# Fitting a nanobody to an acidic site on chorismate mutase

Carboxylates are costly to take out of water, so a binder that covers them must offer charges or hydrogen bonds in return. This site on chorismate mutase from Maribellus sediminis sets a run of acidic residues beside aliphatic side chains, and one binding surface has to accommodate both.

Target sequence: MMNLKNPNQCNSLEELRVEIDKIDHQIIRLFAERLKYVEAVVGFKNDEEGVIAAERKDFVIRQRGEWAQESGLDPITIKQMYTVLINRNIQHELELLNNKIKQTGTESK

Starting nanobody: QVQLQESGGGLVQAGGSLRLSCAASGSIASVTLRTWYRQAPGKQREWVATMASDGFTVYASSVEGRFTLSRDNAKNTVYLQMNSLKPEDTAVYYCNLRQDGVRYWGQGTQVTVSS

Predicted complex (target, then binder):
Amino acid sequence: MMNLKNPNQCNSLEELRVEIDKIDHQIIRLFAERLKYVEAVVGFKNDEEGVIAAERKDFVIRQRGEWAQESGLDPITIKQMYTVLINRNIQHELELLNNKIKQTGTESK
Amino acid sequence: QVQLQESGGGLVQAGGSLRLSCAASGSIASVTLRTWYRQAPGKQREWVATMASDGFTVYASSVEGRFTLSRDNAKNTVYLQMNSLKPEDTAVYYCNLRQDGVRYWGQGTQVTVSS
Repeated sequence: MMNLKNPNQCNSLEELRVEIDKIDHQIIRLFAERLKYVEAVVGFKNDEEGVIAAERKDFVIRQRGEWAQESGLDPITIKQMYTVLINRNIQHELELLNNKIKQTGTESK
Repeated sequence: QVQLQESGGGLVQAGGSLRLSCAASGSIASVTLRTWYRQAPGKQREWVATMASDGFTVYASSVEGRFTLSRDNAKNTVYLQMNSLKPEDTAVYYCNLRQDGVRYWGQGTQVTVSS
């Protein structure tokens, strides 16, 4: 549980920045936790088509924009952030998939 | 049903460039992915780059920034532009195409980068 001082109770720019830093630290920890699940998903994927799930990617980005709007955030900003994140995740998953194939044998031509 | 023909390989000095082509023929209906793999002597085949049907491209970290995918839909051809080549890029490069859940492979083209 995060202990935050209300913005109305901060008496300086420095005090606000301390609270923002606490929030950002938790956001980074959650992204790291999320990454563990992204890596685990590779265990259920057999090839590059499973990793590059274009329809799933489009759905997730759209949904995160909807969640942003519901929370009073700019949907465009959040969609862009998730686009960057998901594209890097796809690269990471394809590299992990390549390692998985090496460990379980090579596909024939 | 689908045949793939790679071309554009050859010998080039380090720092040089090559452009590989992968031309597809036969029963082309709806291609979902176009992928390049490479295999160096004595090593396992490794993923290099993939292009999805919507134009999304993704590259292995070892080639990112140096290699670029593009396509010419009229010719059913995908290109791999390889810049700033290194001896470590020496390999047989294979084109792979995914359509209707089926993978199709080309015969490969040799790329040799001399120091």

All structures and outcomes here were computed, and none was tested by experiment. Residues are numbered sequentially along each chain, not by an antibody scheme. Every substitution was made in the binder and judged against the reference, meaning the best design up to that point.

## 1. Leu33Met and Arg103Ser

Leu33 in CDR1 lay against target Glu48, Glu49 and Ile52, while Arg103 in CDR3 formed salt bridges with target Glu48 and Glu107. Applied to the reference, the pair was predicted to disfavor binding. The variant could not be placed reliably on the target. Removing a positive charge beside glutamates was a plausible cost, although the methionine may have contributed.

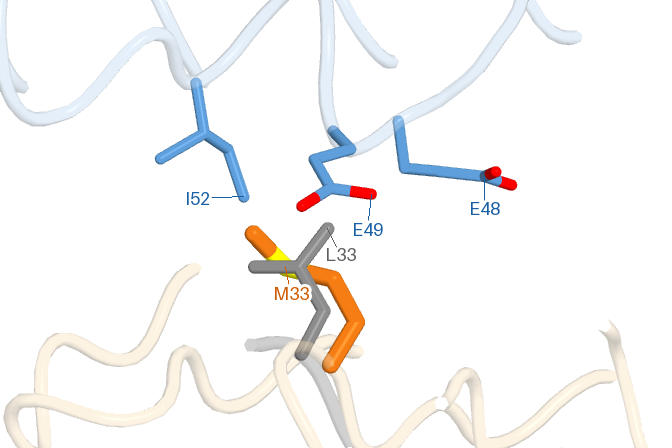
Leu33Met beside target Glu48, Glu49 and Ile52, with the old side chain gray, the new one orange and target residues blue. Here and below, any dashes link polar atoms that lie close in one sampled model; the text goes by what most predictions agree on, which may be fewer bonds.

## 2. Phe56Gly and Tyr59Arg

In CDR2, Phe56 rested on target Ile52, Asn87 and Ile90, and the backbone of Tyr59 hydrogen-bonded to target Gln91. The modelled variant looked like a much worse binder than the reference, and no dependable complex emerged. Glycine may have loosened the loop, or arginine may have suited its surroundings poorly.

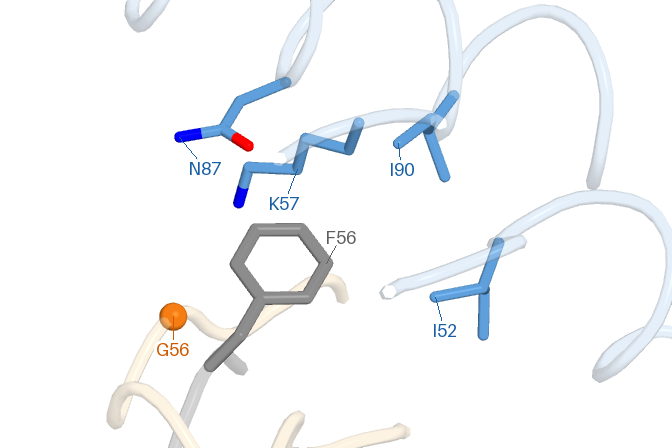
Phe56Gly with target Ile52, Lys57, Asn87 and Ile90.

## 3. Ala52Ile and Gly101His

The binder's Ala52 in CDR2 grazed the target's Ile52, and Gly101 in CDR3 just reached target Glu49. For this variant, the interface was predicted to bind far worse. Its geometry was too uncertain to reveal a cause. Histidine might not fit where the loop had a glycine, but neither substitution was tested alone.

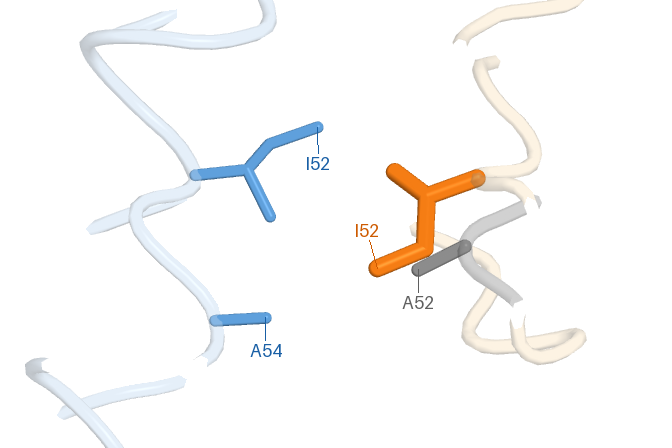
Binder Ala52Ile with target Ile52 and Ala54.

## 4. Leu33Trp and Phe56Leu

Leu33 contacted target Glu48, Glu49 and Ile52, and Phe56 met the same isoleucine along with target Asn87 and Ile90. Given both substitutions, computed binding dropped sharply. No trustworthy arrangement was found. An indole may have been too bulky beside the glutamates, though its effect could not be separated from that of the new leucine.

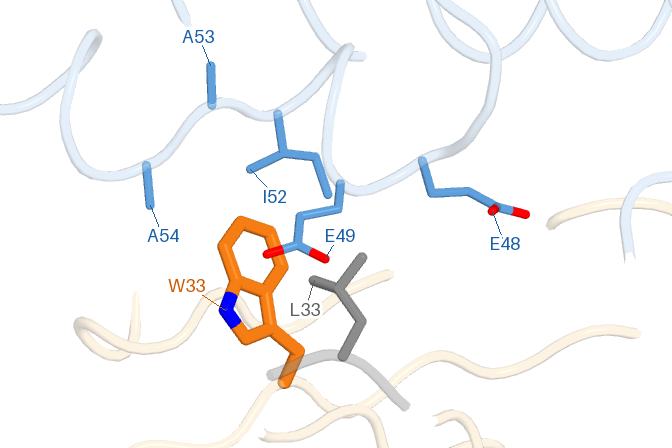
Leu33Trp with target Glu48, Glu49, Ile52, Ala53 and Ala54.

## 5. Phe56Gln

This design replaced the ring lying on target Ile52, Asn87 and Ile90 with a polar amide. Once Phe56Gln was in the sequence, predicted affinity was higher, and the design became the reference.

Gln56 only brushed target Ile52, Ala54 and Lys57, but the whole binder shifted. Framework Tyr37 now lay against target Asn98, and binder Arg45 hydrogen-bonded to that asparagine. Meanwhile Leu33 drew away from target Glu48 and Ile52, and binder Gln44 from target Lys102. The benefit probably came from the new seating more than from the glutamine's own contacts.

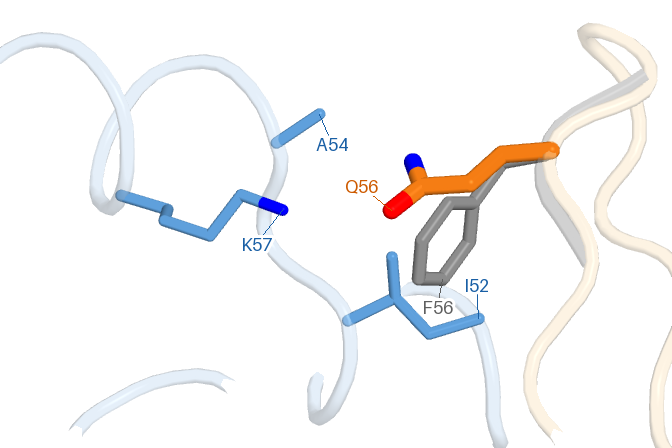
Phe56Gln with target Ile52, Ala54 and Lys57, the old binder laid onto the new pose.

## 6. Ala52Ile and Arg98Lys

Binder Ala52 now made glancing contact with target Glu49 and Ile52, while Arg98 in CDR3 lay against target Asp47 in a salt bridge. Compared with the reference, the substitutions produced tighter predicted binding, and both were carried forward.

The new isoleucine packed against target Glu49 and Ile52, and Lys98 kept the salt bridge. Leu33 regained target Glu48, Arg45 hydrogen-bonded to target Gln103, and Trp105 met target Ile101, although Thr35 lost a hydrogen bond to target Glu48. Isoleucine plausibly filled space that alanine had left open, but the gain belonged to the pair. It also suggested that design 3 had suffered from its histidine or from the earlier seating.

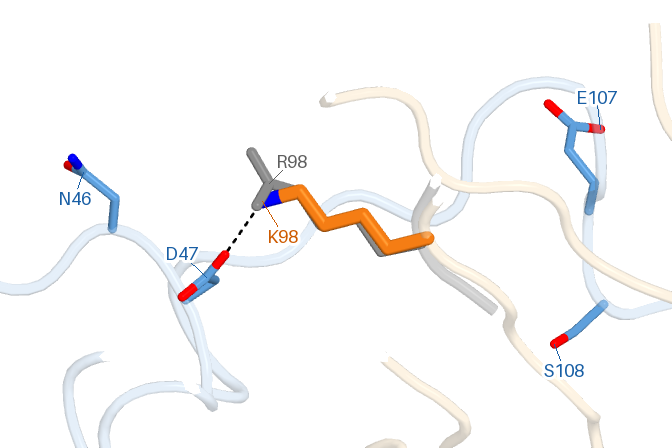
Arg98Lys with target Asn46, Asp47, Glu107 and Ser108.

## 7. Ile52Ala and Val58Met

Binder Ile52 sat against target Glu49 and Ile52, and its CDR2 neighbor Val58 against target Ile52 and Leu94. Together the substitutions strongly disfavored binding in the prediction, leaving no well-defined complex. Shrinking one branched side chain and making the other long and flexible may have spoiled their shared fit around the target's isoleucine.

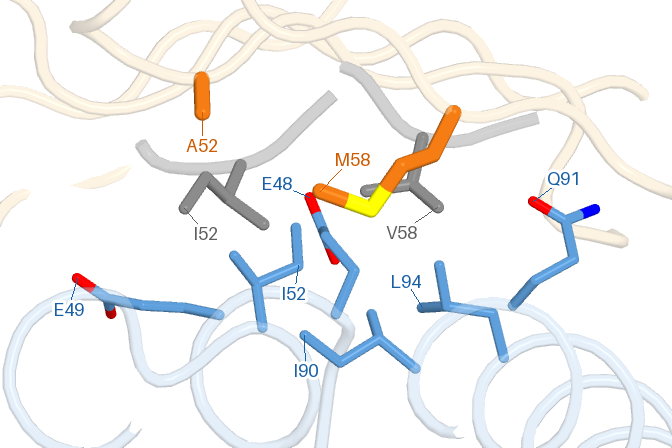
Val58Met and Ile52Ala with target Glu48, Glu49, Ile52, Ile90, Gln91 and Leu94.

## 8. Tyr59His

Tyr59 hydrogen-bonded to target Gln91 through its backbone. The modelled Tyr59His variant looked like neither a better nor a worse binder, so the reference stood. Histidine made the same bond, which probably explained the tolerance, since a main-chain interaction need not depend on the side chain.

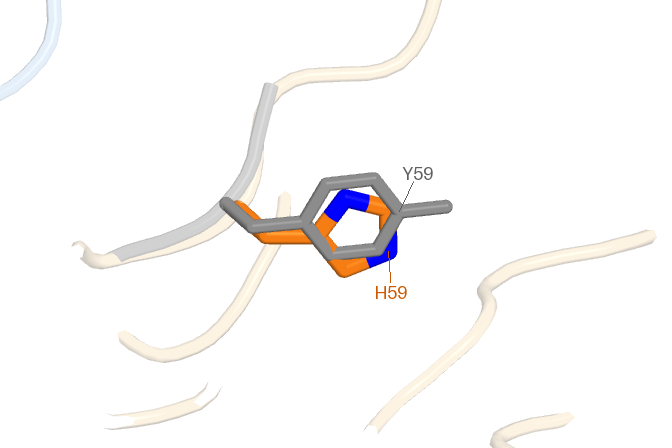
Tyr59His, with no target residue near enough to draw.

## 9. Ser30Gly

Ser30 in CDR1 had no lasting contact with the target. With glycine there, the interface was predicted to bind no differently, and the substitution was not kept. Gly30 also stayed clear of the target. Binder Arg45 and Tyr94 gained packing against target Gln103, without evident benefit.

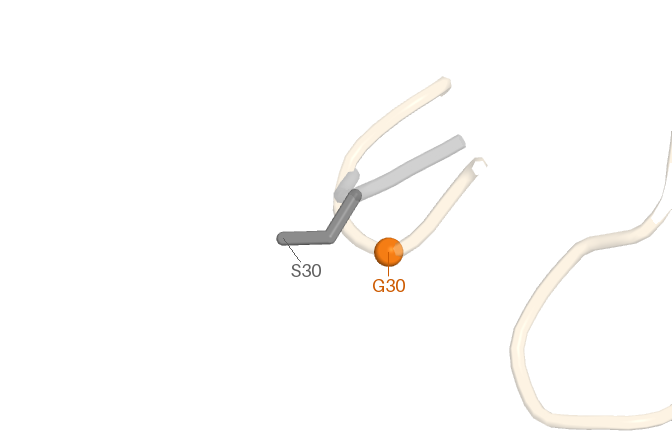
Ser30Gly, with no target residue within drawing range.

## 10. Leu33Arg and Ser53Thr

Leu33 lay along target Asp47, Glu48 and Glu49, and Ser53 in CDR2 hydrogen-bonded to the last of these through backbone and side chain. With both replaced, predicted binding fell steeply. No reliable placement remained. Arginine might seem a natural partner for acids, but a long charged chain may not fit where leucine packed. Threonine's extra methyl could also have interfered.

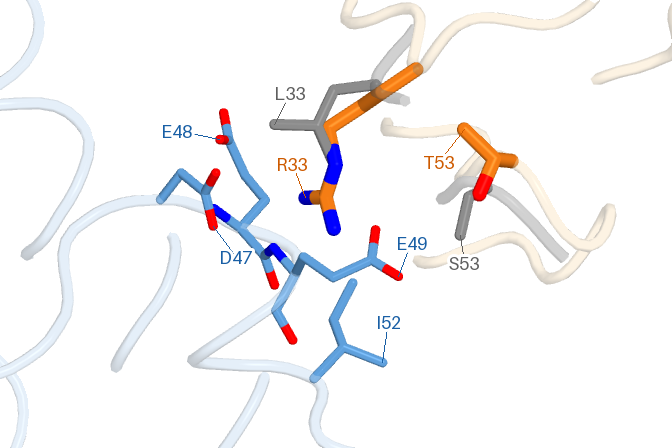
Leu33Arg and Ser53Thr laid onto the earlier design's pose, with target Asp47, Glu48, Glu49 and Ile52.

## 11. Arg34Met

Arg34 in CDR1 did not consistently touch the target. With methionine in its place, expected affinity was unchanged, and the reference was retained. Met34 likewise made no stable contact, though Thr35 recovered its hydrogen bond to target Glu48. A positive charge without a partner apparently added little, even near an acidic site.

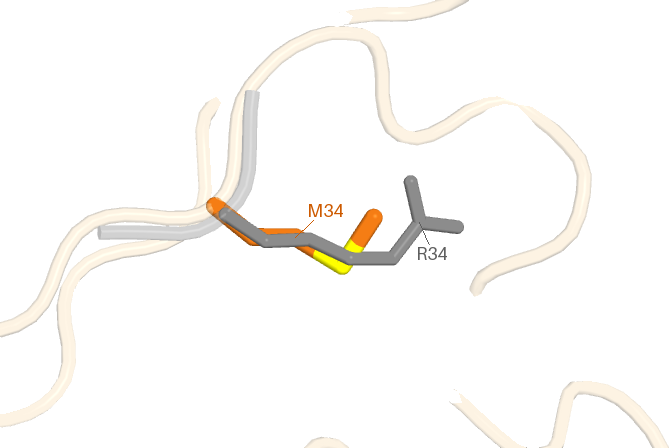
Arg34Met, with no target residue close enough to show.

## 12. Leu33Arg and Ile52Pro

Leu33 covered target Asp47, Glu48 and Glu49, while binder Ile52 leaned on target Glu49 and Ile52. Relative to the reference, the pair produced far looser computed binding, with no credible docked structure. Proline removes a backbone NH and may have distorted CDR2. Arg33 had now appeared in two large losses, which cast suspicion on it without isolating it.

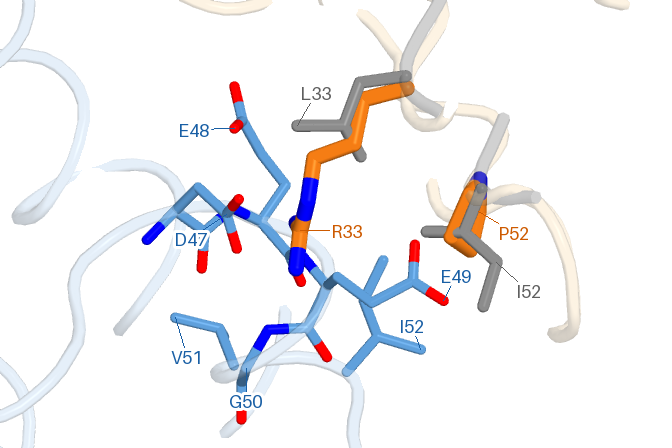
Leu33Arg and Ile52Pro laid onto the earlier design's pose, with target residues Asp47 through Ile52.

## 13. Ser53Ala

Ser53 held target Glu49 by hydrogen bonds from its hydroxyl and backbone. Applied to the reference, Ser53Ala was predicted to be binding-neutral, and it was not adopted. Ala53 had no persistent target contact, while Thr35 bonded to target Glu48 again. That gain may have offset the loss, or the serine's bonds may have been worth little more than bonds to water.

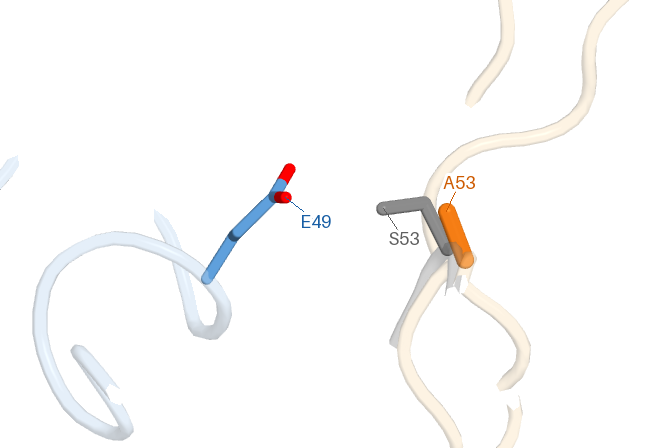
Ser53Ala with target Glu49.

## 14. Leu33Ile and Thr57Ile

Leu33 rested on target Asp47, Glu48 and Glu49, whereas Thr57 in CDR2 had no regular partner on the target. The modelled variant looked like a better binder than the reference and took its place.

Ile33 covered the same acids, and Ile57 stayed off the interface. Target Glu48 gained a hydrogen bond from binder Thr35 and packing from binder Ile52. A side chain branched nearer the backbone may have settled CDR1 around that glutamate, though an indirect effect of Ile57 was also possible.

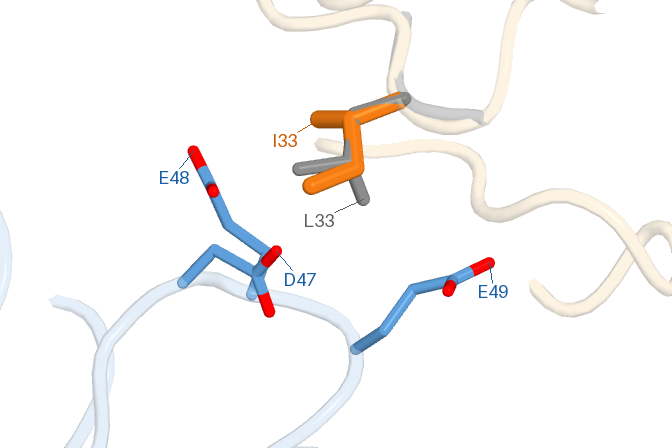
Leu33Ile with target Asp47, Glu48 and Glu49.

## 15. Arg103Leu

Arg103 formed a salt bridge with target Glu48 and lay against target Ile101. For the Arg103Leu variant, the computed interface bound far worse. Leucine only skimmed target Ile101 and Glu107, and binder Thr35 lost its hydrogen bond. New packing between Gln56 and target Ile52 did not compensate. This lone substitution showed that the arginine mattered, most likely by balancing the charge of target Glu48.

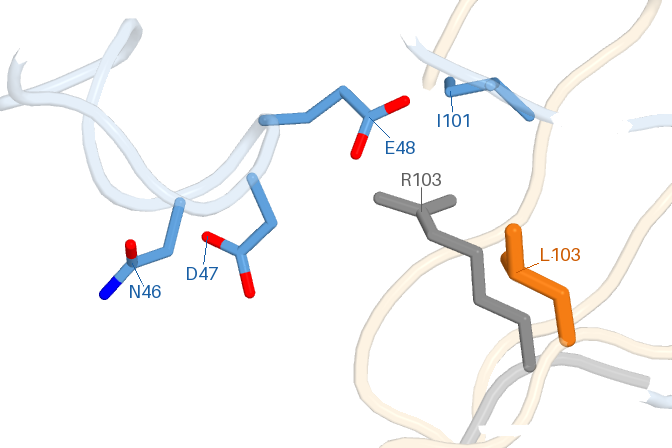
Arg103Leu with target Asn46, Asp47, Glu48 and Ile101.

## 16. Thr32Ser and Thr35Ile

In CDR1, Thr32 lightly touched target Glu49, and Thr35 hydrogen-bonded to target Glu48. Given these substitutions, predicted binding dropped. Ser32 made no stable contact, Ile35 packed against target Glu48, and Trp105 lost its hydrogen bond to the backbone of target Lys102. Trading a hydroxyl for hydrocarbon beside a carboxylate was the likelier cost, although the serine could not be excluded.

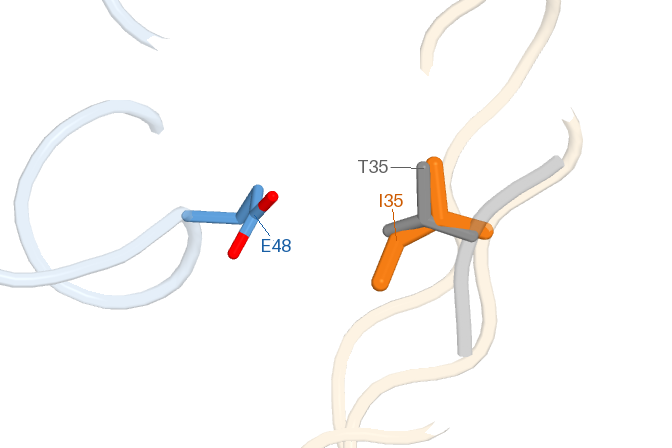
Thr35Ile with target Glu48.

## 17. Ile33Leu and Arg103Lys

Ile33 lay across target Asp47, Glu48 and Glu49, and binder Arg103 paired with target Glu48 while touching target Ile101. Once both were replaced, expected affinity was much lower.

Leu33 touched the same acids, and Lys103 kept the salt bridge but not the packing on target Ile101. Binder Thr35 and Ile52 lost their interactions with target Glu48, and Arg45 its hydrogen bond to target Gln103. Preserving charge was evidently not enough. Arginine's broad guanidinium, isoleucine's shape or both may have organized the neighboring contacts.

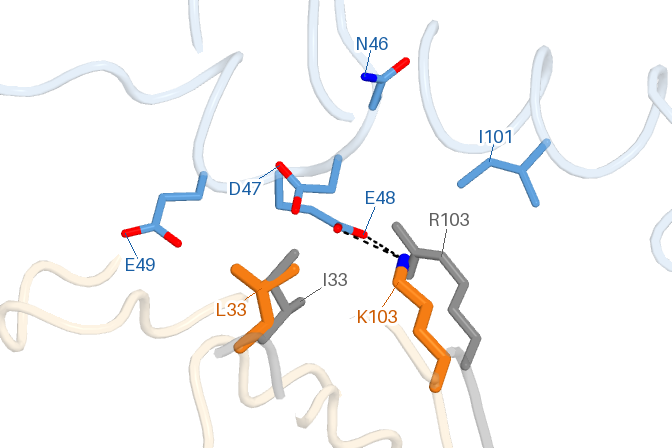
Ile33Leu and Arg103Lys with target Asn46, Asp47, Glu48, Glu49 and Ile101.

## 18. Ile33His and Lys98Thr

Ile33 packed along the target's acidic run, and Lys98 lay against target Asp47 in a salt bridge. Compared with the reference, the pair produced much looser predicted binding. The complex could not be modelled with confidence. Threonine presumably left the aspartate without its countercharge, and histidine's ring may have fitted poorly.

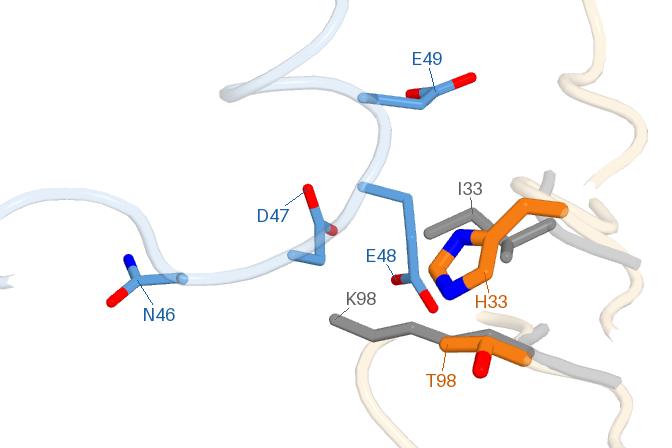
Ile33His and Lys98Thr laid onto the earlier design's pose, with target Asn46, Asp47, Glu48 and Glu49.

## What this target wants from a binder

Design 14 was the best overall, carrying Leu33Ile, Ala52Ile, Phe56Gln, Thr57Ile and Arg98Lys. It was predicted to bind far better than the starting nanobody, with a confidently modelled interface.

Final sequence: QVQLQESGGGLVQAGGSLRLSCAASGSIASVTIRTWYRQAPGKQREWVATMISDGQIVYASSVEGRFTLSRDNAKNTVYLQMNSLKPEDTAVYYCNLKQDGVRYWGQGTQVTVSS

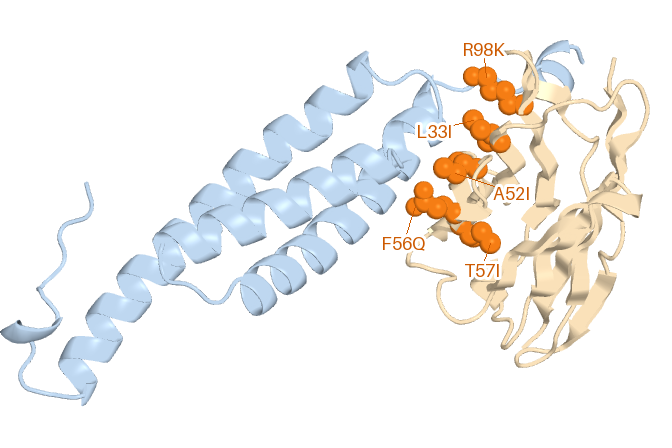
The final complex, with the target pale blue, the binder pale orange and side chains that differ from the start as orange spheres.

The predictions favored specific polar partners for the acidic run. Target Glu48 received a salt bridge from binder Arg103 and hydrogen bonds from binder Thr35 and Tyr37, while target Asp47 paired with binder Lys98. Alongside these they favored branched aliphatic packing, with isoleucine at binder positions 33 and 52, although each arrived with a second substitution.

On the target's helix from Arg88 to Asn98, binder Trp47 and Val58 supplied nonpolar surface, and binder Arg45, Glu64 and the backbone at 59 supplied polar contacts. Binder Trp105 covered the target loop beyond. These framework side chains were never varied, so their roles rest on the modelled structure alone. At binder position 56, glutamine was preferred to phenylalanine, while positions 30, 34, 53 and 59 each tolerated a single substitution without gain.

The predictions argued most directly against replacing Arg103 with a nonpolar residue such as leucine. With less certainty, because the substitutions came in pairs, they also disfavored serine or lysine there, long or aromatic side chains at 33, loss of the hydroxyl at 35 or the charge at 98, alanine or proline at 52, and methionine at 58.